The target was a hemerythrin-like domain-containing protein from Sulfolobaceae.

Target sequence: MMLNSIKTLMEEHTVILKALEILNVIDINENNMQDIKIIIDFIKNFVDNCHHVKEEKVLFDFLEHKGMVGGPIYVMVYEHNKLRDIINRIEARYNEFEELREDLNSLIVLLASHIDKENNVLFPTAESLLSDDENKVIYEKFERIEEEFGKERHERYIELIDTLYGRYINKKSNER

Starting minibinder sequence: SEEARRIAREYLLEVKEELKKVSTREEKLKIIHELWFKYSKLVNKLSGQAMKDFFEFVSELSSYDDLDEAVDKFLREVN

Folding the sequences together gives this model.
């Protein structure tokens, strides 16, 4: 398999960014609440329990062996932990609409800024440090993590976000 | 390269200013690495080698016990 491990993560970022765009425009009301909960479930599972696991358990470990010990990885892991804190607040208080709006905005800003750092700095730096053989090992470990998460589950999350994106961003999908 | 050196100089100047606002080593390291992310966007436009060199530069800076003194030392070396 010759897929770039970094490319895999960057492609997942495009799905995550779609989810953030939906959260940015969605009105918080009873009619939309189920869709909000679906997107939070996506962030909790696809993002935090699969995408970030690949980063923390595999990619960041290799980068630390290449001399990226402590600092940059601390920033990334710190932001993953802040995301988890925001998700926990959201799940505890969906009925508090003003607080929910504030928490959604914080989540959007945090995760968008985080992805920007990875796409434009961390991942390009990683490509300059990692060998092709290391890239292959990383990709194989990503595959095992995705298998444990569920490859069909992973694909269904992507399709779900695409459907919601059509509903809230692309008006043609709203004709149902 | 001369562009990479200019970026490193600007990075160090901003680090120096931001370090004045905090007191703990942990806070200072956070500033150093957040600004590494900021300035690496400029370095990324140059080359992969420049990115690697800048990362190693910041990693060396981060290894010093006295980070304020290290920034001053690195500024003198960059000019």
């Amino acid at each position: 398999m010759m897929l770039n491990s970094i490319k895999t993560l960057m492609e997942e970022h495009t799905v995550i960014l779609k989810a953030l765009e939906i959260l940015n425009v969605i009105d918080i009301n009873e009619n939309n609440m189920q869709d909000i909960k679906i997107i939070i479930d996506f962030i909790k599972n696809f993002v935090d329990n699969c995408h970030h696991v690949k980063e923390e358990k595999v990619l960041f470990d290799f980068l630390e062996h290449k001399g990226m010990v402590g600092g940059p990885i601390y920033v990334m892991v710190y932001e993953h932990n802040k995301l988890r804190d925001i998700i926990n607040r959201i799940e505890a208080r969906y009925n508090e609409f003003e607080e929910l709006r504030e928490d959604l905005n914080s989540l959007i800003v945090l995760l968008a800024s985080h992805i920007d750092k990875e796409n434009n700095v961390l991942f390009p730096t990683a490509e300059s440090l990692l060998s092709d053989d290391e890239n292959k090992v990383i990709y194989e470990k990503f595959e095992r993590i995705e298998e444990e998460f569920g490859k069909e589950r992973h694909e269904r999350y992507i399709e779900l976000i695409d459907t919601l994106y059509g509903r809230y961003i692309n008006k043609k999908s709203n004709e149902r | 390269s001369e562009e990479a050196r200019r970026i490193a100089r600007e990075y160090l100047l901003e680090v120096k200013e931001e370090l004045k606002k905090v007191s703990t080593r942990e806070e200072k390291l956070k500033i150093i690495h957040e600004l590494w992310f900021k300035y690496s966007k400029l370095v990324n436009k140059l080359s992969g080698q420049a990115m690697k060199d800048f990362f190693e530069f910041v990693s060396e800076l981060s290894s010093y016990d006295d980070l304020d003194e290290a920034v001053d030392k690195f500024l003198r070396e960059v000019n």

All structures and effects on binding were predicted by computation, and none was measured in an experiment.

The first design carried p.Trp36Phe, in the binder's second helix, and the replacement was predicted to be deleterious. Trp36 had rested against target Pro72, Val121 and Thr125. The variant could not be placed reliably on the target, so it can only be inferred that the smaller ring covered this surface less well.

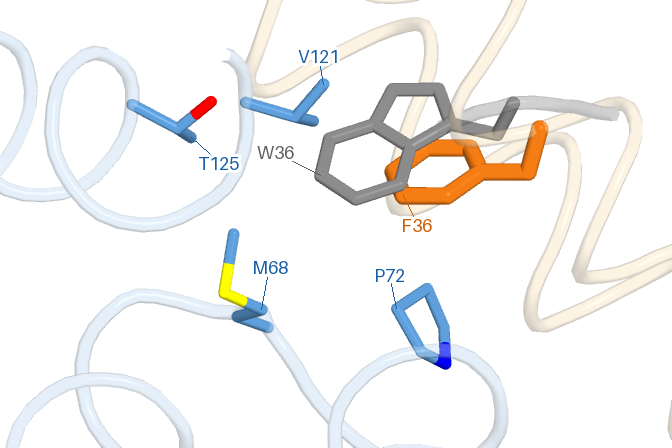
The p.Trp36Phe site, with the old side chain in gray, the new one in orange, and target Met68, Pro72, Val121 and Thr125 in blue. These views use one predicted model apiece and draw its polar contacts as dashes; the description keeps to bonds found in a majority of the models.

In the same helix, p.Glu34Arg was predicted to be deleterious. Glu34 had formed a salt bridge with target Lys117. Reversing the charge may have introduced repulsion, although no dependable model of the complex was available to show it. The starting design remained the parent sequence.

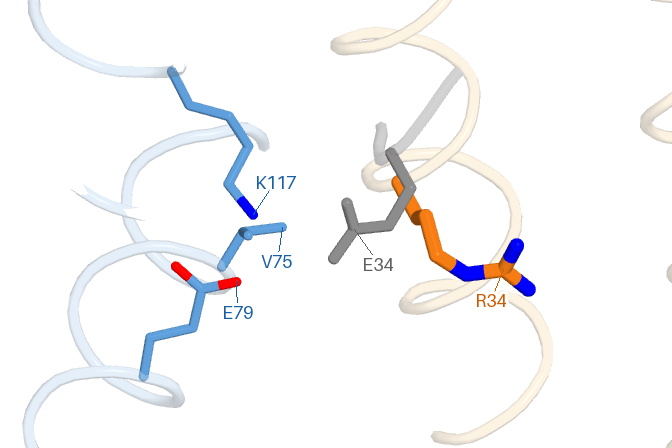
The p.Glu34Arg replacement beside target Val75, Glu79 and Lys117.

The replacement p.Ser40Gly, also in the second helix, was predicted to be strongly beneficial. Serine had lain against target Val121, whereas glycine only grazed Asn120 and Val121, and binder Trp36 now reached target Leu122. Glycine usually destabilizes a helix, but here removing the side chain may have let the neighboring residues settle closer to the target. Gly40 entered the parent sequence.

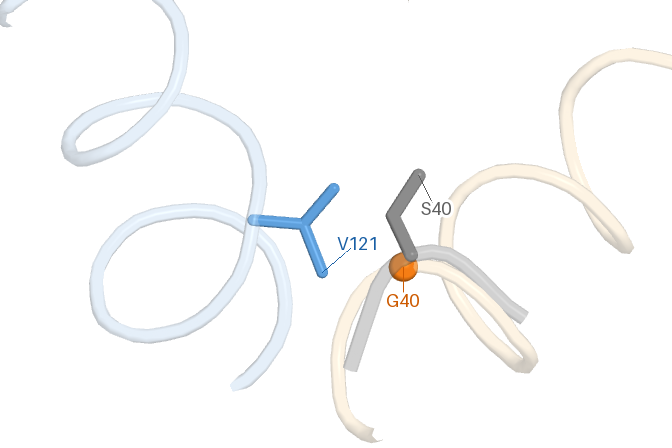
The p.Ser40Gly replacement with target Val121.

In the third helix, p.Phe55Tyr was predicted to be deleterious and was not kept. Phenylalanine had contacted target Gly67, Met68, Thr125 and Leu129. Tyrosine hydrogen-bonded to the backbone of Gly67 and retained the other partners, while binder Lys41 lost contact with target Val121. The new bond may not have repaid the cost of taking a hydroxyl group out of water.

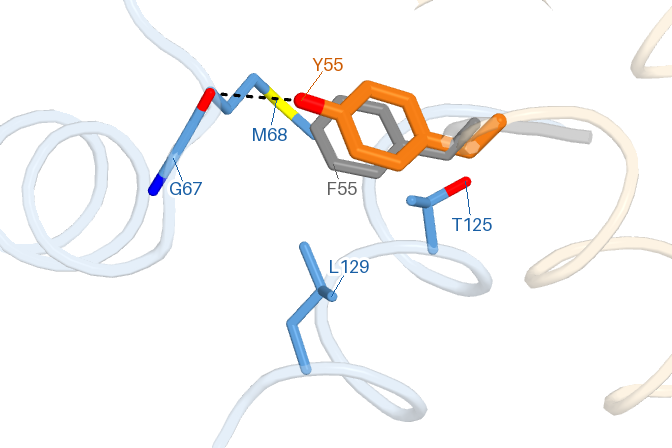
Target Gly67, Met68, Thr125 and Leu129 around p.Phe55Tyr.

One turn earlier, p.Met51Leu was predicted to be beneficial. Methionine had touched only target Val121 in the parent sequence, but leucine also met Pro124 and Thr125. Binder Phe37 and Lys52 gained contacts with target Leu122 and Ser128, respectively, while binder Lys41 and Phe55 lost theirs with target Val121 and Gly67. The branched, less flexible leucine probably fitted this helical face better, and it was carried forward with Gly40.

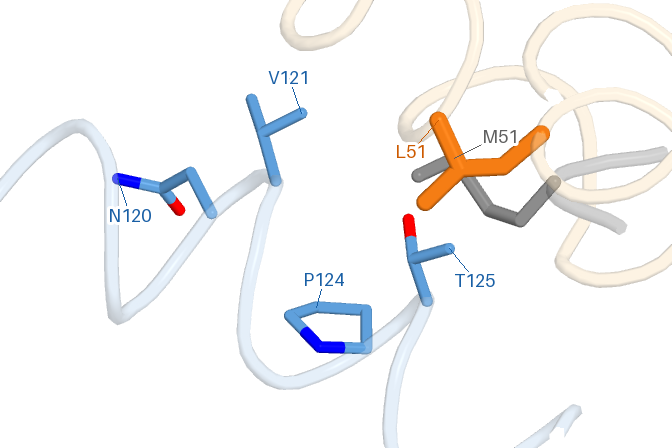
The p.Met51Leu replacement with target Asn120, Val121, Pro124 and Thr125.

The next design, p.Trp36Arg, was predicted to be strongly deleterious. Tryptophan had covered target Pro72, Val121, Leu122 and Thr125, and the arginine variant yielded no trustworthy bound arrangement. A flexible, charged side chain was presumably a poor match for this largely nonpolar patch, and Trp36 stayed.

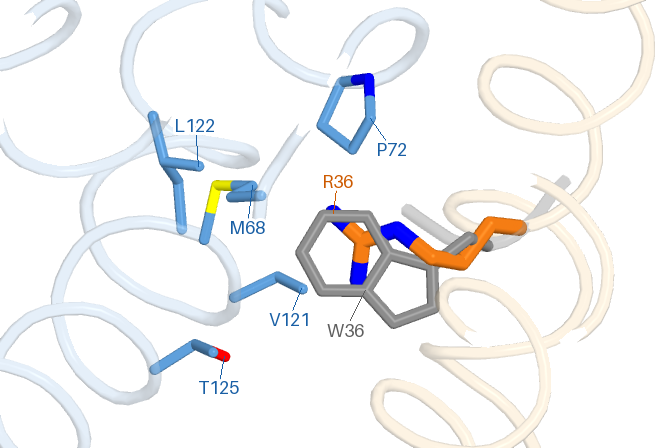
Target Met68, Pro72, Val121, Leu122 and Thr125 around p.Trp36Arg.

For p.Phe55Leu, the predicted effect was strongly deleterious. The ring had spanned target Met68, Thr125 and Leu129, of which leucine reached only Met68. Binder Trp36 also parted from target Thr125, and binder Lys52 from target Ser128. Hydrophobic character alone seemed insufficient without the reach of the ring.

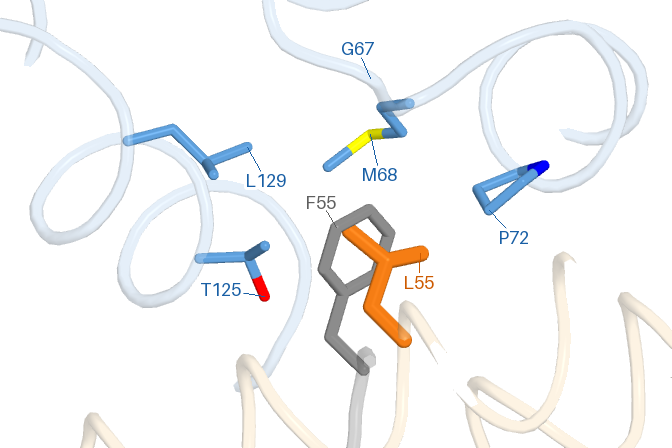
The p.Phe55Leu replacement with target Gly67, Met68, Pro72, Thr125 and Leu129.

At the same position, p.Phe55Asn was predicted to be strongly deleterious. Asparagine exchanged the ring's packing for a hydrogen bond to target Thr125, and binder Lys52 again lost target Ser128. As with tyrosine, an added hydrogen bond did not make a better design. The parent sequence kept Phe55.

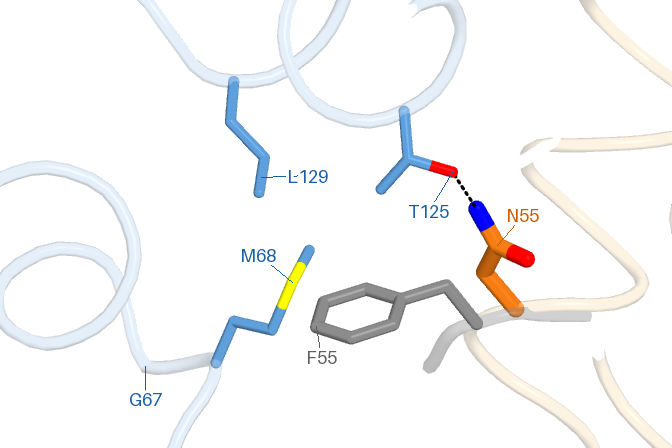
The p.Phe55Asn replacement beside target Gly67, Met68, Thr125 and Leu129.

Back in the second helix, p.Phe37Asp was predicted to be strongly deleterious. Phe37 had bridged two helical stretches of the target, with Pro72, Val75 and Met76 on one side and Lys117, Val121 and Leu122 on the other. The variant's placement was uncertain, but a short carboxylate would be expected to fill this mostly hydrophobic site poorly. The design was set aside.

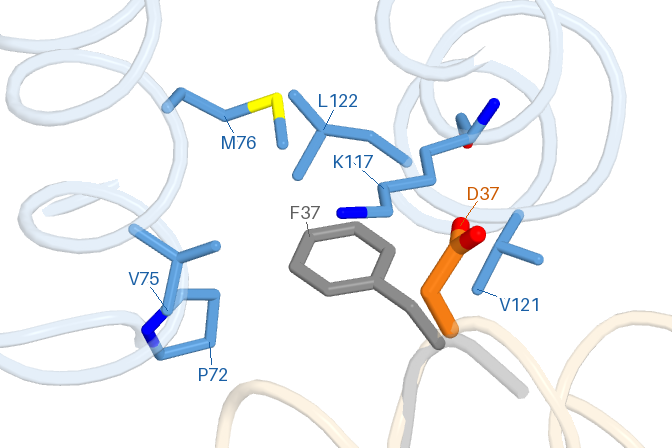
The p.Phe37Asp variant superimposed on the parent's pose, with target Pro72, Val75, Met76, Lys117, Val121 and Leu122.

A turn away, p.His33Trp was predicted to be beneficial. Both side chains lay against target Gly71 and Pro72, where a loop meets a helix, so the contacts alone did not explain the gain. Glycine leaves the backbone accessible and proline often stacks with aromatic rings, which may have suited the broader indole. Trp33 joined Gly40 and Leu51 in the parent sequence.

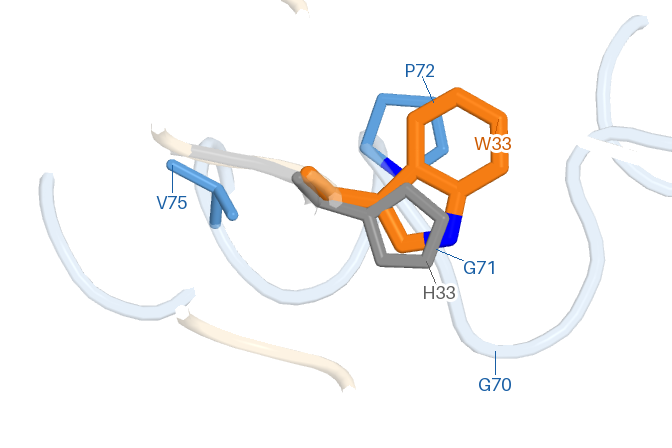
Target Gly70, Gly71, Pro72 and Val75 around p.His33Trp.

The design bearing p.Trp36Met was predicted to be strongly deleterious. Methionine kept the contact with target Val121 but gave up Pro72 and Thr125. Binder Glu34 formed a salt bridge with target Lys117 while approaching the like-charged Glu79. Together with the phenylalanine and arginine results, this suggested that position 36 needed the full breadth of tryptophan.

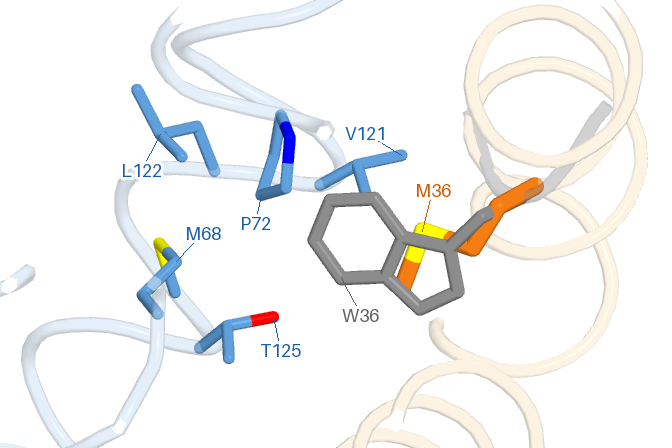
The p.Trp36Met replacement with target Met68, Pro72, Val121, Leu122 and Thr125.

At the adjacent position, p.Phe37Gly was predicted to be strongly deleterious. The ring's extensive packing dwindled to a faint contact with target Val121. Binder Trp36 picked up target Leu122, but binder Leu51 lost target Thr125. Glycine, so useful at position 40, probably left a gap in the middle of the interface here.

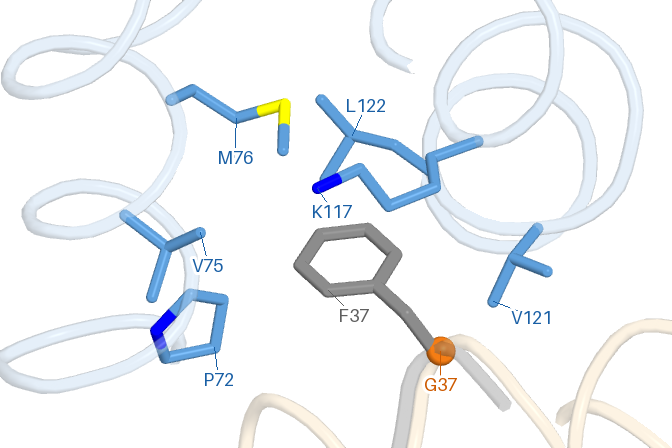
Target Pro72, Val75, Met76, Lys117, Val121 and Leu122 around p.Phe37Gly.

With p.Trp33Leu, the prediction was strongly deleterious. Leucine still met target Gly71 and Pro72, but binder Leu51 lost target Val121, and binder Glu34 left target Val75 to pair with Lys117, close to Glu79. Because histidine, tryptophan and leucine all shared the same partners, the likely distinction was shape, with a wide, flat ring fitting best.

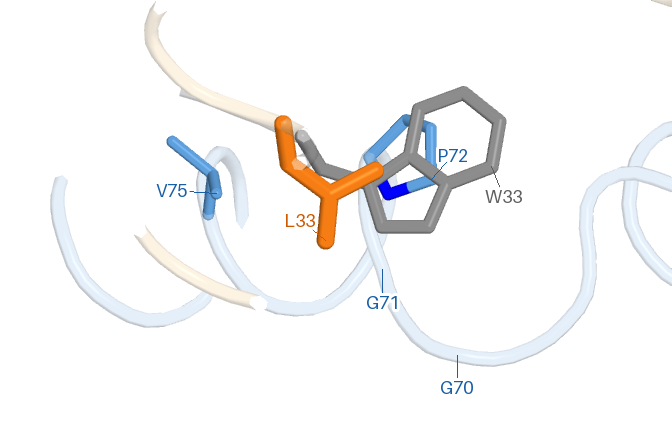
The p.Trp33Leu replacement beside target Gly70, Gly71, Pro72 and Val75.

In the third helix, p.Leu51Thr was predicted to be deleterious. Threonine retained target Thr125 but no longer reached Val121 or Pro124. Binder Trp36 gained target Leu122, whereas binder Glu34 and Lys52 lost target Val75 and Ser128, respectively. The shorter, more polar side chain apparently covered too little nonpolar surface, and the parent sequence was unchanged.

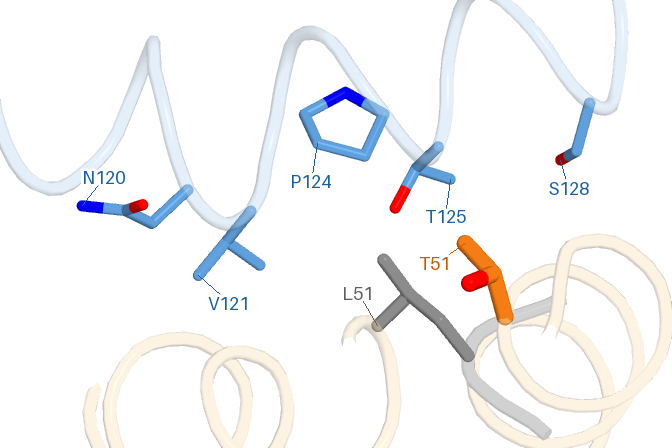
The p.Leu51Thr replacement with target Asn120, Val121, Pro124, Thr125 and Ser128.

The replacement p.Glu34Val was predicted to be neutral and was not adopted. In this parent sequence, Glu34 leaned on target Val75 without forming a salt bridge, and valine did the same. The negative charge therefore seemed dispensable here, although a positive one had been unfavorable in the starting design.

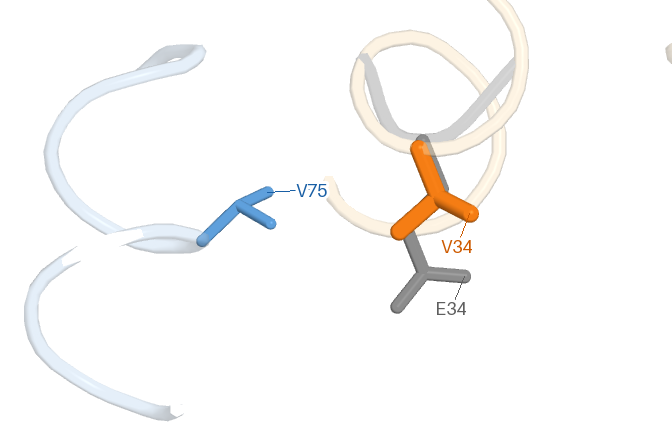
The p.Glu34Val replacement beside target Val75.

Introducing p.Phe37Pro was predicted to be strongly deleterious. The ring that had stretched from target Pro72 across to Leu122 was removed, and no convincing complex emerged. Proline may have distorted the binder's second helix, but loss of the ring was the explanation common to proline, glycine and aspartate.

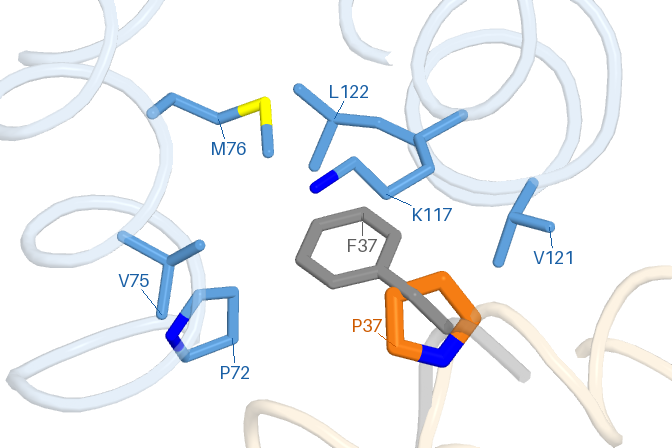
Target Pro72, Val75, Met76, Lys117, Val121 and Leu122 around p.Phe37Pro.

Earlier in that helix, p.Lys30Leu was predicted to be neutral. Lysine had rested on target Tyr78, and leucine met Tyr74 instead, while binder Glu34 paired with target Lys117 and drew near Glu79. These exchanges may have roughly balanced, and Lys30 was retained.

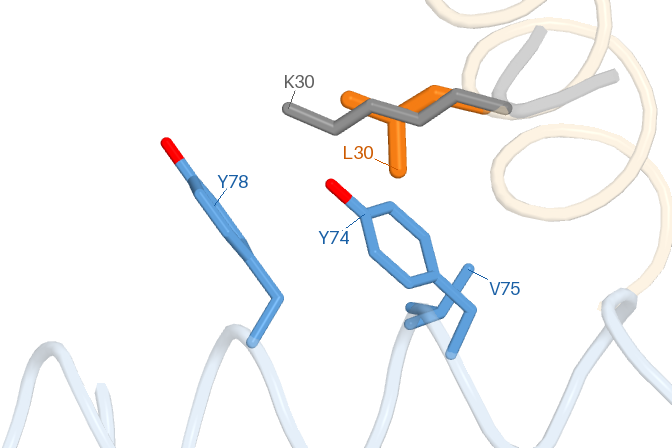
The p.Lys30Leu replacement with target Tyr74, Val75 and Tyr78.

The best design combined p.His33Trp, p.Ser40Gly and p.Met51Leu. Together they were predicted to be strongly beneficial relative to the start, and the interface was modelled with confidence.

Final sequence: SEEARRIAREYLLEVKEELKKVSTREEKLKIIWELWFKYGKLVNKLSGQALKDFFEFVSELSSYDDLDEAVDKFLREVN

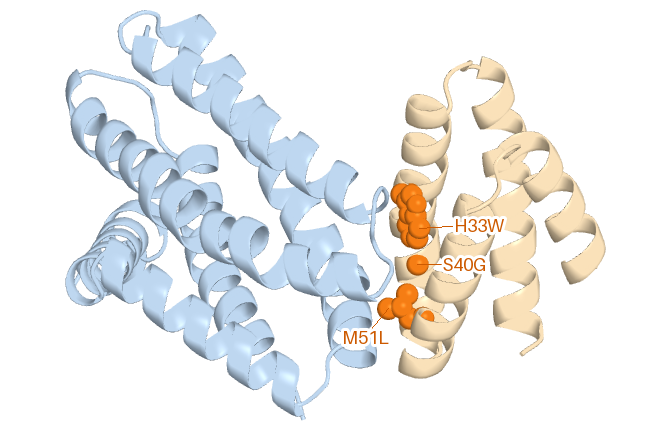
The whole final complex, with the target in pale blue, the binder in pale orange, and p.His33Trp, p.Ser40Gly and p.Met51Leu marked by orange spheres.

Against this target, the predictions favored an aromatic core on the binder's second helix: Trp33 over target Gly71 and Pro72, Trp36 across Pro72, Val121 and Thr125, and Phe37 between the target helices bearing Val75 and Val121. Glycine was preferred to serine at binder position 40, close to target Val121. On the third helix, they favored leucine at 51 against target Val121, Pro124 and Thr125, and phenylalanine at 55 against target Met68 and Thr125.

Binder positions 30 and 34 each tolerated a nonpolar replacement without predicted gain. Binder Lys41 formed a salt bridge with target Asp116, and binder Asn44 hydrogen-bonded to the backbone of target Asn120, but neither position was varied. The predictions argued against smaller or nonaromatic side chains at 33, 36, 37 and 55, charged residues at 36 or 37, arginine at 34, threonine at 51, and trading nonpolar packing for a hydrogen bond at 55.